# How a nanobody meets an arsenate reductase, one swap at a time

The surface in this story is a run of helices edged by loops. It mixes greasy patches with threonines, acids and a lysine, so a binder has to satisfy both oil and charge. It belongs to an arsenate reductase from Pseudoteredinibacter, an enzyme of the family that converts arsenate to arsenite. The binder is a nanobody, which reaches the target through three loops: CDR1, CDR2 and CDR3.

Everything here, structures and outcomes alike, was calculated; nothing was measured at the bench. Whether any of these designs really binds is unknown.

Target sequence: MNILFICTHNRCRSILAEAVFRQQADINGSPLIVRSAGSQPAGVVHAESLAALERHNISRKGLNSQSWNEFEQWPCNLAITVCNSAAQESCPSWLQQGENLHWSLQDPSSLPGDQNTREAAFDTLVETLQKAAEQFTDRLRQDGPEAAIDSLQQFGATLSTKPSH

Starting nanobody: QVQLQESGGGSVQPGGSLTLSCAASGYDFSLFNMGWFRQAPGKENEGVAAISLSGRYTTYADSVKGRFTISRDNAKDTVYLRMNSLKPEDTAIYYCASANIFTRDPSLYSYWGQGTQVTVSS

Predicted structure:
């Protein structure tokens, strides 16, 4: 199964999701290929993203800030937008052939405060993504790809940030 | 449907202690960072404490550091606020809330409880 995580700049949330899901697939022996891309890639992965992966002993190999146009010939089974700006953008036709999901992840790099506060926000995002990845690979092994994709849709639904009035 | 229900509020004299509880239901509590917030009459909503989804990280407002302790029990879907050395300034309605980011900023929280009153007076 080929999974593409998408955020506008491909430097933080989509990078963390790629790295976490790739490591979980490796640990669990799941047949997944996990990548990430942006509609307007920054060209550089955020240093705080890489530091968070290092603190969690997650491999940083193969992580790039890259355009979703690089995936025109890549058979994408599942595309997941992980930020609201990417969800508002017109997705290319080559990414609409498979399943499409949206996750409203908050941006830890935009939080005010000192470095310790931002580091904790990055670390907790990694922890959240690890739980989603564990649930996905468990469902994939137990009930197959459709049930696994449903677990990611349910995860996305619990991320709603609708303000109370 | 997501529900957060606070309990343990009440009246106490200055220097006293209270423990607030918040029972969560209708969602996967273990996926959320939790916060305690308070609002006194005529004041803005203040982020008192927050705890990460695993409990690994905590943060406190300066006004409560050393007096209040946030904790959680993911097996019971419950978050706690232990309040010691209470002052009249701690009088407020206290709310628990959930967010998908670790912060004390109330604008980033998605799900909110109904609140419980804490009154500190002689």
């Amino acid at each position: 199964m080929n999974i593409l995580f998408i955020c506008t700049h491909n430097r933080c949330r989509s990078i963390l999701a790629e790295a976490v899901f790739r490591q979980q697939a490796d640990i669990n022996g799941s047949p997944l290929i996990v990548r990430s891309a942006g509609s307007q890639p920054a060209g550089v992965v955020h240093a705080e993203s890489l530091a968070a992966l290092e603190r969690h002993n997650i491999s940083r190999k193969g992580l790039n800030s890259q355009s979703w146009n690089e995936f025109e010939q890549w058979p994408c089974n599942l595309a997941i937008t992980v930020c609201n700006s990417a969800a508002q953008e017109s997705c290319p036709s080559w990414l609409q052939q498979g399943e499409n999901l949206h996750w409203s992840l908050q941006d830890p790099s935009s939080l005010p405060g000192d470095q310790n506060t931002r580091e904790a926000a990055f670390d907790t995002l990694v922890e959240t993504l690890q739980k989603a990845a564990e649930q996905f690979t468990d469902r994939l092994r137990q009930d197959g790809p459709e049930a696994a994709i449903d677990s990611l849709q349910q995860f996305g639904a619990t991320l709603s940030t609708k303000p109370s009035h | 449907q997501v529900q957060l229900q606070e309990s343990g509020g009440g009246s106490v004299q200055p220097g006293g202690s209270l423990t607030l509880s918040c029972a969560a239901s209708g969602y996967d509590f273990s996926l959320f960072n939790m916060g305690w917030f308070r609002q006194a009459p005529g004041k803005e909503n203040e982020g008192v404490a927050a705890i990460s989804l695993s409990g690994r990280y905590t943060t406190y407002a300066d006004s409560v550091k050393g007096r209040f302790t946030i904790s959680r029990d993911n097996a019971k879907d419950t978050v706690y606020l232990r309040m010691n050395s209470l002052k009249p300034e701690d009088t407020a309605i206290y709310y628990c809330a959930s967010a998908n980011i670790f912060t004390r900023d109330p604008s980033l929280y998605s799900y909110w409880g109904q609140g419980t009153q804490v009154t500190v007076s002689s």

Residues are numbered sequentially along each chain, not by an antibody scheme. In the starting model, CDR1 and CDR2 lay over the target's helices around Thr124, Glu127 and Lys131, while CDR3 reached the loops around Gln106, Leu111 and Ser160. Each step below made two swaps in the best design so far, called the reference.

## 1. Leu53 to Val and Asn100 to Asp

Leu53, in CDR2, packed against the target's Thr124, Glu127, Thr128 and Lys131. Asn100, in CDR3, hydrogen-bonded to the backbone of Ser104 and rested on Leu159. For the binder carrying Leu53 to Val and Asn100 to Asp, association with the target was predicted to be strongly disfavored relative to the reference, which stayed as it was. The model gave no reliable placement, so new contacts can't be read. One plausible cause is the negative charge that Asp brings where a neutral amide had sat.

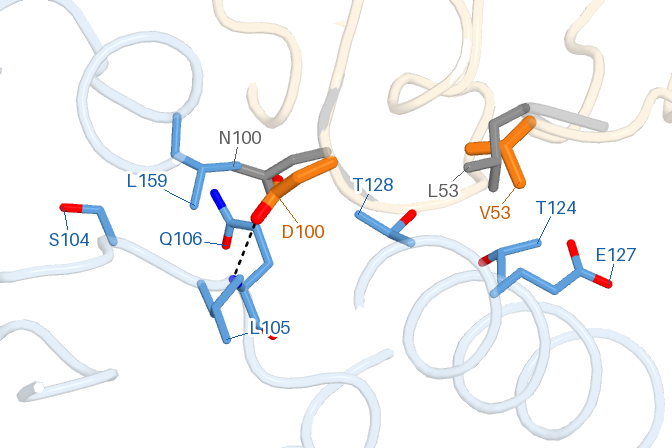
Asn100 to Asp and Leu53 to Val, old side chains in gray and new ones in orange, with the target's Ser104, Glu127 and Leu159 among the residues in blue. In every panel, a dashed line is a polar contact in that particular model; the description keeps to bonds found in a majority of the models.

## 2. Leu53 to Tyr and Ser110 to Ala

This time Leu53 became a larger aromatic residue. Ser110, late in CDR3, had used its side chain to hydrogen-bond to the backbone of the target's Ser160. Leu53 to Tyr with Ser110 to Ala vs. the reference, predicted binding: a large advantage to the reference, which was kept. Again the modelled pose was too uncertain to interpret. Alanine has no hydroxyl, so the loss of the Ser160 bond probably contributed.

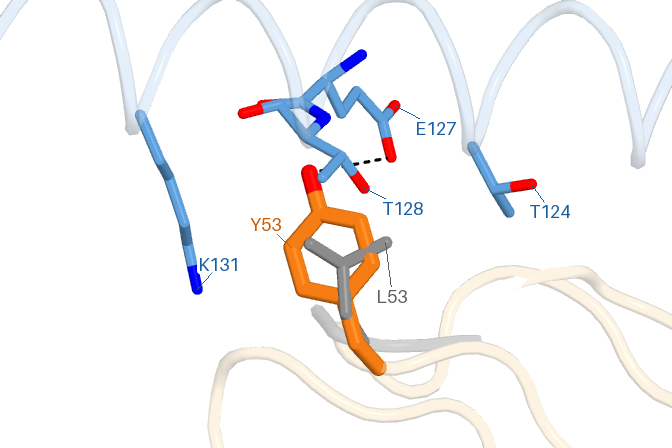
Leu53 to Tyr beside the target's Thr124, Glu127, Thr128 and Lys131.

## 3. Phe32 to Leu and Asn33 to Tyr

Both positions are in CDR1. Phe32 packed on the target's Thr158, while Asn33 made only slight contact with Thr124. Engineered into the reference, the Phe32 to Leu and Asn33 to Tyr pair was predicted to loosen binding sharply, and the reference did not change. No trustworthy arrangement emerged. Leucine lacks phenylalanine's flat ring and tyrosine is much bulkier than asparagine, so either change may have upset the fit.

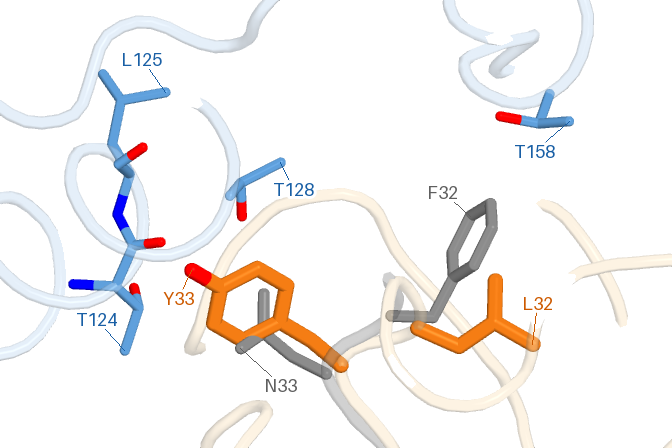
Asn33 to Tyr and Phe32 to Leu, with the variant laid onto the earlier design's pose, near the target's Thr124, Leu125, Thr128 and Thr158.

## 4. Leu31 to Lys and Leu108 to Glu

Leu31, in CDR1, packed on the target's Lys131 and Phe155. Leu108, in CDR3, lightly brushed Gln106 and Leu111. For the binder carrying Leu31 to Lys and Leu108 to Glu, the association was computed to be strongly disfavored relative to the reference, which carried on. The variant's contacts could not be resolved. Lysine at 31 would put a positive charge near the target's own Lys131, a likely source of repulsion.

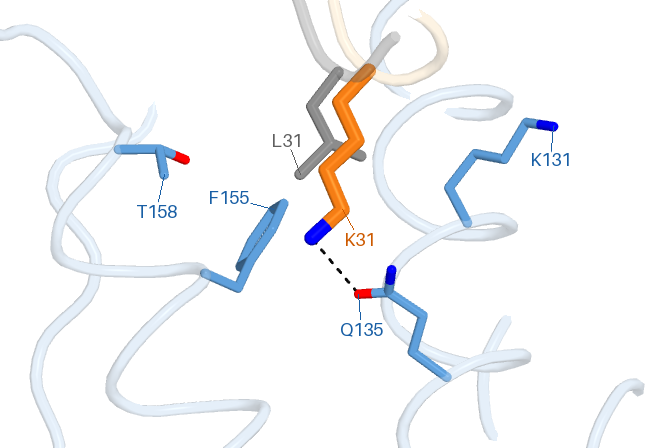
Leu31 to Lys near the target's Lys131, Gln135, Phe155 and Thr158.

## 5. Leu31 to Tyr and Tyr111 to Lys

Leu31 came up again, now exchanged for an aromatic residue with a hydroxyl. Tyr111, near the end of CDR3, lay in loose contact with the target's Ala157, Thr158 and Ser160. Leu31 to Tyr with Tyr111 to Lys vs. the reference, predicted binding: a plain advantage to the reference, which was retained. Tyr31 kept Lys131 and Phe155, added Ala132 and hydrogen-bonded to Gln135. The binder's Arg56 also gained a salt bridge with Glu127, though Leu53 let go of Lys131. Lys111 found no stable partner, which makes it the likelier weak point, but the pair was not separated.

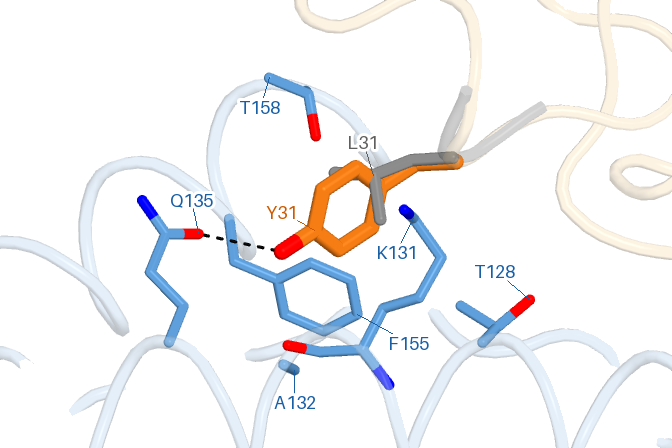
Leu31 to Tyr beside the target's Lys131, Ala132, Gln135 and Phe155.

## 6. Tyr57 to Ile and Leu108 to Ile

Tyr57, in CDR2, packed on the target's Ala120, Asp123 and Thr124 and hydrogen-bonded to Asp123. Leu108 still had its light touch on Gln106 and Leu111. Engineered into the reference, Tyr57 to Ile and Leu108 to Ile were predicted to loosen binding greatly, so neither was carried forward. The model could not settle on a pose. Isoleucine cannot hydrogen-bond through its side chain, so losing the link to Asp123 is a reasonable suspect.

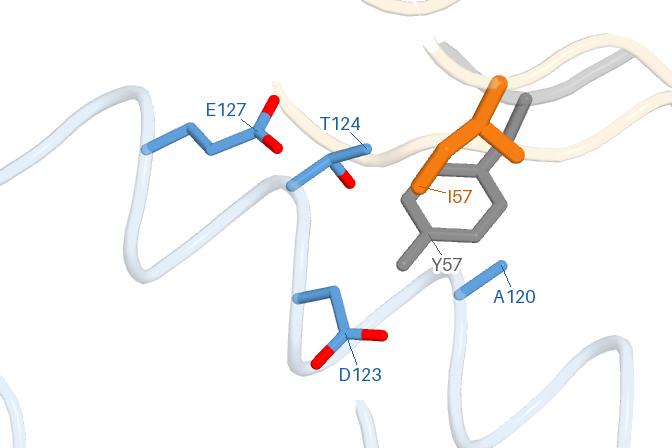
Tyr57 to Ile near the target's Ala120, Asp123, Thr124 and Glu127.

## 7. Tyr57 to Ser and Ile101 to Leu

Here Tyr57 kept a hydroxyl but lost its ring. Ile101, in CDR3, packed on the target's Gln106, Pro108 and Leu111. For the binder with Tyr57 to Ser and Ile101 to Leu, the association was expected to be heavily disfavored relative to the reference, which held its place. The interface was again unreadable. Serine is far smaller than tyrosine, so lost packing around Ala120 and Thr124 may be part of the answer.

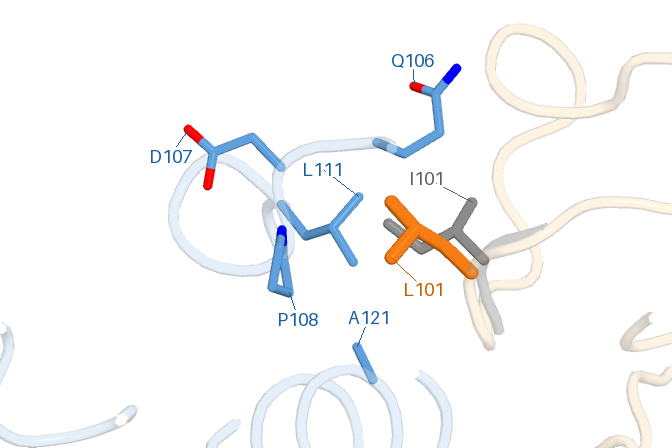
Ile101 to Leu near the target's Gln106, Pro108, Leu111 and Ala121.

## 8. Phe32 to Met and Phe102 to Leu

Both swaps replaced an aromatic ring with a flexible greasy chain. Phe32 packed on the target's Thr158, and Phe102, in CDR3, on Ala120 and Thr124. Phe32 to Met with Phe102 to Leu vs. the reference, computed binding: a large advantage to the reference, left untouched. No dependable contacts came out of the model. Since the new residues are still hydrophobic, the missing aromatic rings are a natural inference.

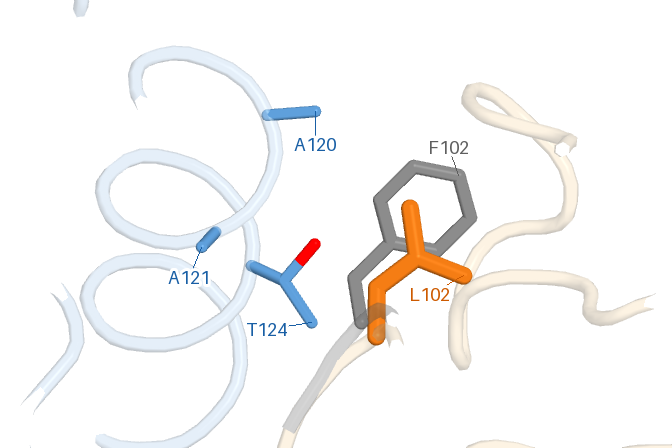
Phe102 to Leu against the target's Ala120, Ala121 and Thr124.

## 9. Ile101 to Asn and Phe102 to Asn

These neighbors in CDR3 covered adjoining patches: Ile101 on the target's Gln106, Pro108 and Leu111, Phe102 on Ala120 and Thr124. Engineered into the reference, the double swap to asparagine was predicted to loosen binding severely, and the reference stood. The variant's pose was not credible enough to describe. Two polar side chains in place of two greasy ones probably cost the loop its hydrophobic packing.

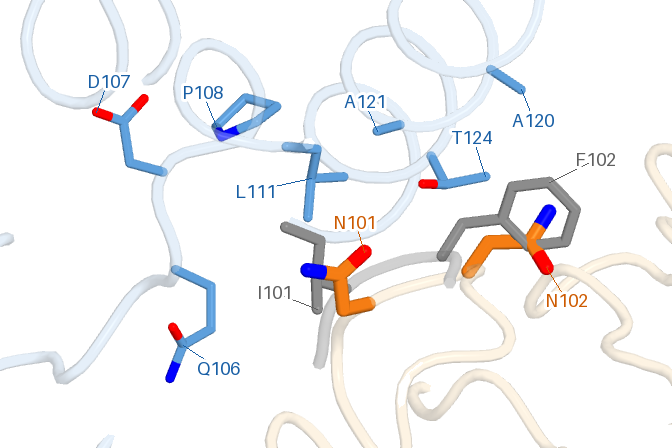
Ile101 to Asn and Phe102 to Asn, with the variant laid onto the earlier design's pose, near the target's Pro108, Leu111, Ala120 and Thr124.

## 10. Asp28 to Glu and Ser52 to Val

Asp28, in CDR1, hydrogen-bonded to the target's Gln135. Ser52, in CDR2, just reached Thr124. For the binder carrying Asp28 to Glu and Ser52 to Val, the association was predicted to be strongly disfavored relative to the reference, which remained in place. The model offered no firm pose. Glutamate keeps the charge and valine is only modestly larger than serine, so the known contacts don't explain so large a drop.

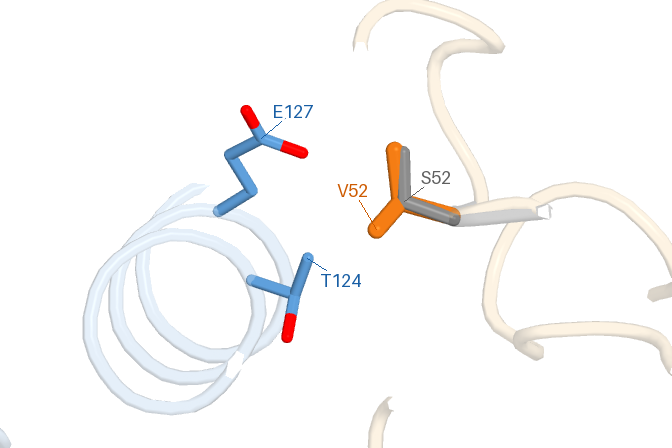
Ser52 to Val, with the variant laid onto the earlier design's pose, near the target's Thr124 and Glu127.

## 11. Leu31 to Tyr and Leu108 to Tyr

Leu31 sat on the target's Lys131 and Phe155, and Leu108 grazed Gln106 and Leu111. Leu31 to Tyr with Leu108 to Tyr vs. the reference, predicted binding: a clear advantage to the variant. Both swaps were carried forward into a new reference. Tyr31 packed on Lys131, Ala132, Gln135 and Phe155 and hydrogen-bonded to Gln135, while Tyr108 packed firmly on Gln106 and Leu111. The binder's Thr103 also gained Leu111, though Leu53 lost Lys131. Tyrosine's larger, partly polar side chain likely suits this mixed surface, but the two swaps' shares can't be divided.

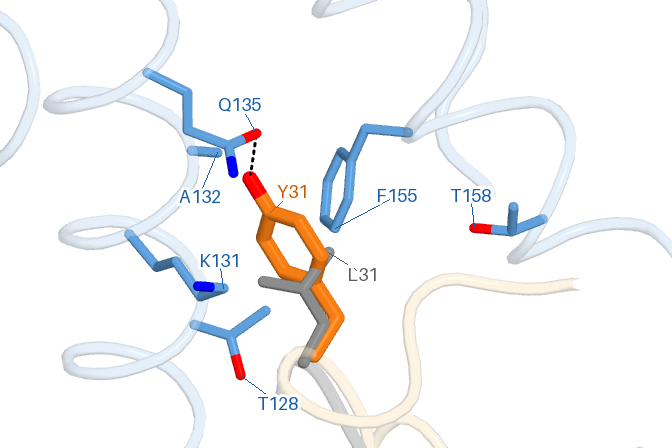
Leu31 to Tyr beside the target's Lys131, Ala132, Gln135 and Phe155.

## 12. Ile101 to Val and Tyr109 to Thr

In the new reference, Ile101 still packed on the target's Gln106, Pro108 and Leu111, and Tyr109, also in CDR3, lightly met Lys162. Engineered into this reference, Ile101 to Val and Tyr109 to Thr were predicted to loosen binding drastically, so the reference was unchanged. Val101 kept Gln106 and Leu111 but lost Pro108, and Thr109 had no lasting contact. Both side chains are smaller, which fits the lost contacts, though not obviously the size of the penalty.

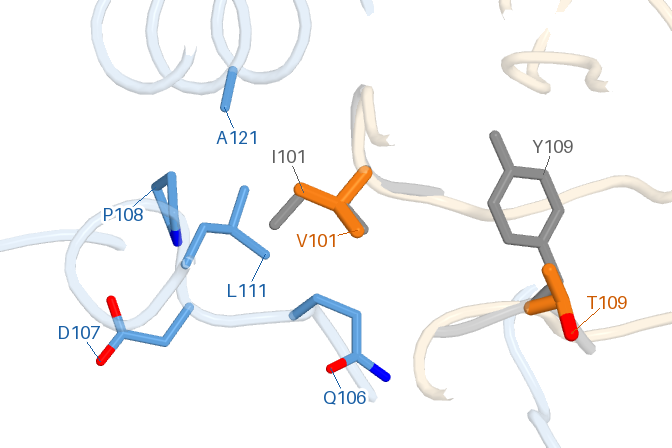
Ile101 to Val and Tyr109 to Thr near the target's Gln106, Pro108 and Leu111.

## 13. Ser30 to Gly and Tyr111 to Leu

Ser30, in CDR1, now hydrogen-bonded to the target's Lys131, and Tyr111 to the backbone of Thr158. For the binder carrying Ser30 to Gly and Tyr111 to Leu, the association was modelled as disfavored relative to the reference, which went forward unaltered. Gly30 was left with a faint touch on Lys131, while Leu111 packed on Thr161 instead. Neither new side chain can hydrogen-bond, so greasy contact probably did not make up for the two lost bonds.

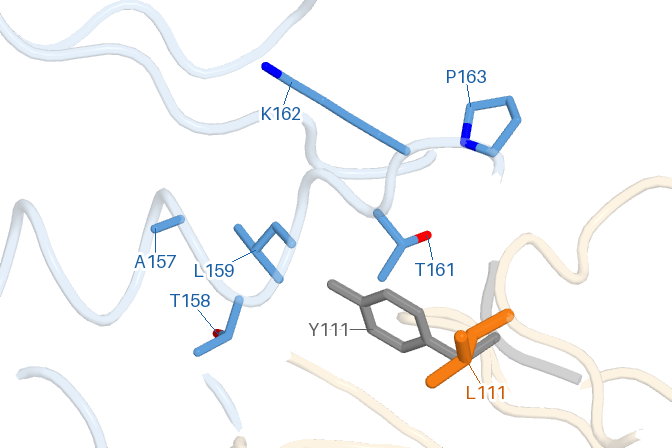
Tyr111 to Leu near the target's Thr158, Leu159, Thr161 and Lys162.

## 14. Asn100 to Arg and Tyr111 to Pro

The binder's Asn100 now hydrogen-bonded to the backbone of both Ser104 and Gln106 and packed on Leu159. Tyr111 held the backbone of Thr158. Asn100 to Arg with Tyr111 to Pro vs. the reference, predicted binding: a large advantage to the reference, which survived intact. The pose could not be trusted. Proline cannot replace tyrosine's side-chain hydrogen bond, and arginine is both larger and charged, so either may have done harm.

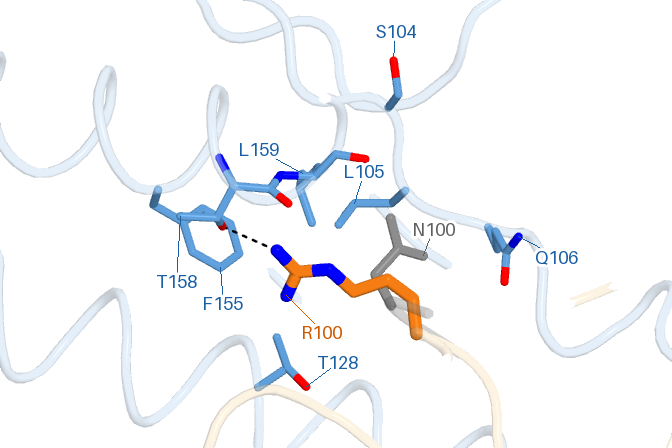
Asn100 to Arg near the target's Ser104, Gln106, Phe155 and Leu159.

## 15. Tyr57 to Lys and Phe102 to Gln

Tyr57 packed on the target's Ala120, Asp123 and Thr124 and hydrogen-bonded to Asp123, and Phe102 packed on Ala120 and Thr124. Engineered into the reference, Tyr57 to Lys and Phe102 to Gln were predicted to loosen binding by a wide margin, and both were dropped. The binder was modelled in a different pose. There, Lys57 hydrogen-bonded to the target's Asn100 and to the backbone of Gln96 and Gly98, and packed on Gln97, which Gln102 scarcely met. Losing two aromatic rings at once may have removed what favored the original site.

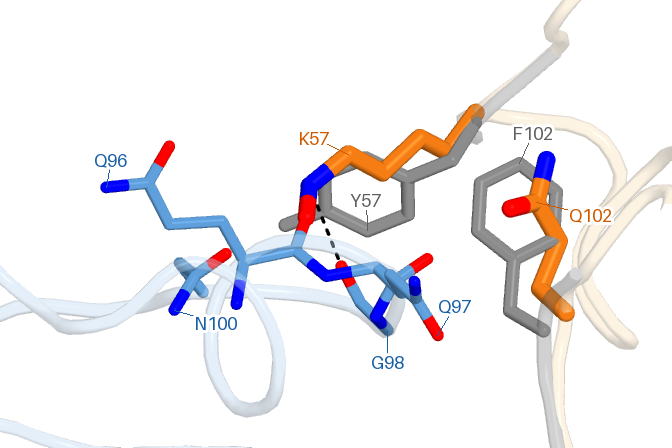
Tyr57 to Lys and Phe102 to Gln, with the old binder laid onto the new pose, near the target's Gln96, Gln97, Gly98 and Asn100.

## 16. Asn100 to Gln and Asp105 to Leu

The binder's Asn100 bonded to the backbone of Ser104 and Gln106 and packed on Leu159. Its Asp105, also in CDR3, barely met the target's Pro112. For the binder carrying Asn100 to Gln and Asp105 to Leu, the association was predicted to be favored over the reference, so both swaps were kept. Gln100 held those backbone bonds, added one to Leu159 and packed on the target's Leu105, Gln106 and Leu159. The binder's new Leu105 packed on Pro112, while Ser52 lost Thr124. A longer amide and a greasy residue facing proline both fit the gain, but their effects were not isolated.

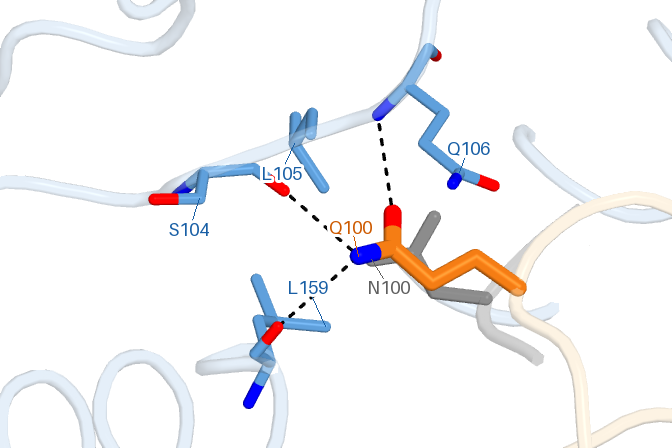
Asn100 to Gln beside the target's Ser104, Leu105, Gln106 and Leu159.

## The design that came out ahead

The best design overall was the one from step 16, carrying Leu31 to Tyr, Leu108 to Tyr, Asn100 to Gln and Asp105 to Leu. Its predicted binding was far better than the start's, with moderate confidence in the modelled interface.

Final nanobody: QVQLQESGGGSVQPGGSLTLSCAASGYDFSYFNMGWFRQAPGKENEGVAAISLSGRYTTYADSVKGRFTISRDNAKDTVYLRMNSLKPEDTAIYYCASAQIFTRLPSYYSYWGQGTQVTVSS

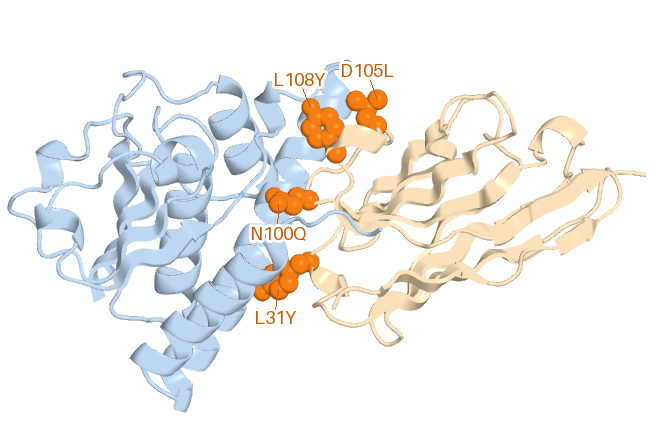
The whole final complex, target in pale blue and binder in pale orange, with the side chains that differ from the start shown as orange spheres.

## What this target wants from a binder

The predictions favor aromatic side chains over the helices. Tyr57 and Phe102 share the patch around Ala120 and Thr124, and every replacement tried at either was strongly disfavored. Phe32, against Thr158, followed the same pattern. Tyrosine at 31 suits the stretch from Lys131 to Gln135 and Phe155, provided its partner swap is tolerated; lysine there fared badly.

Along the loops, the predictions favor a neutral amide at 100, with glutamine ahead of asparagine, and disfavor Asp or Arg. They also favor keeping Ile101 and Tyr111, and placing Tyr at 108 and Leu at 105 near Leu111 and Pro112. In CDR2, Leu53 did better than the smaller Val or larger Tyr.

What to avoid is trading aromatic rings for small or polar side chains, adding charge at 100, and giving up hydrogen-bonding side chains such as Ser110 without a replacement. Because swaps always came in pairs, each of these lessons is a lead to test singly, not a settled rule.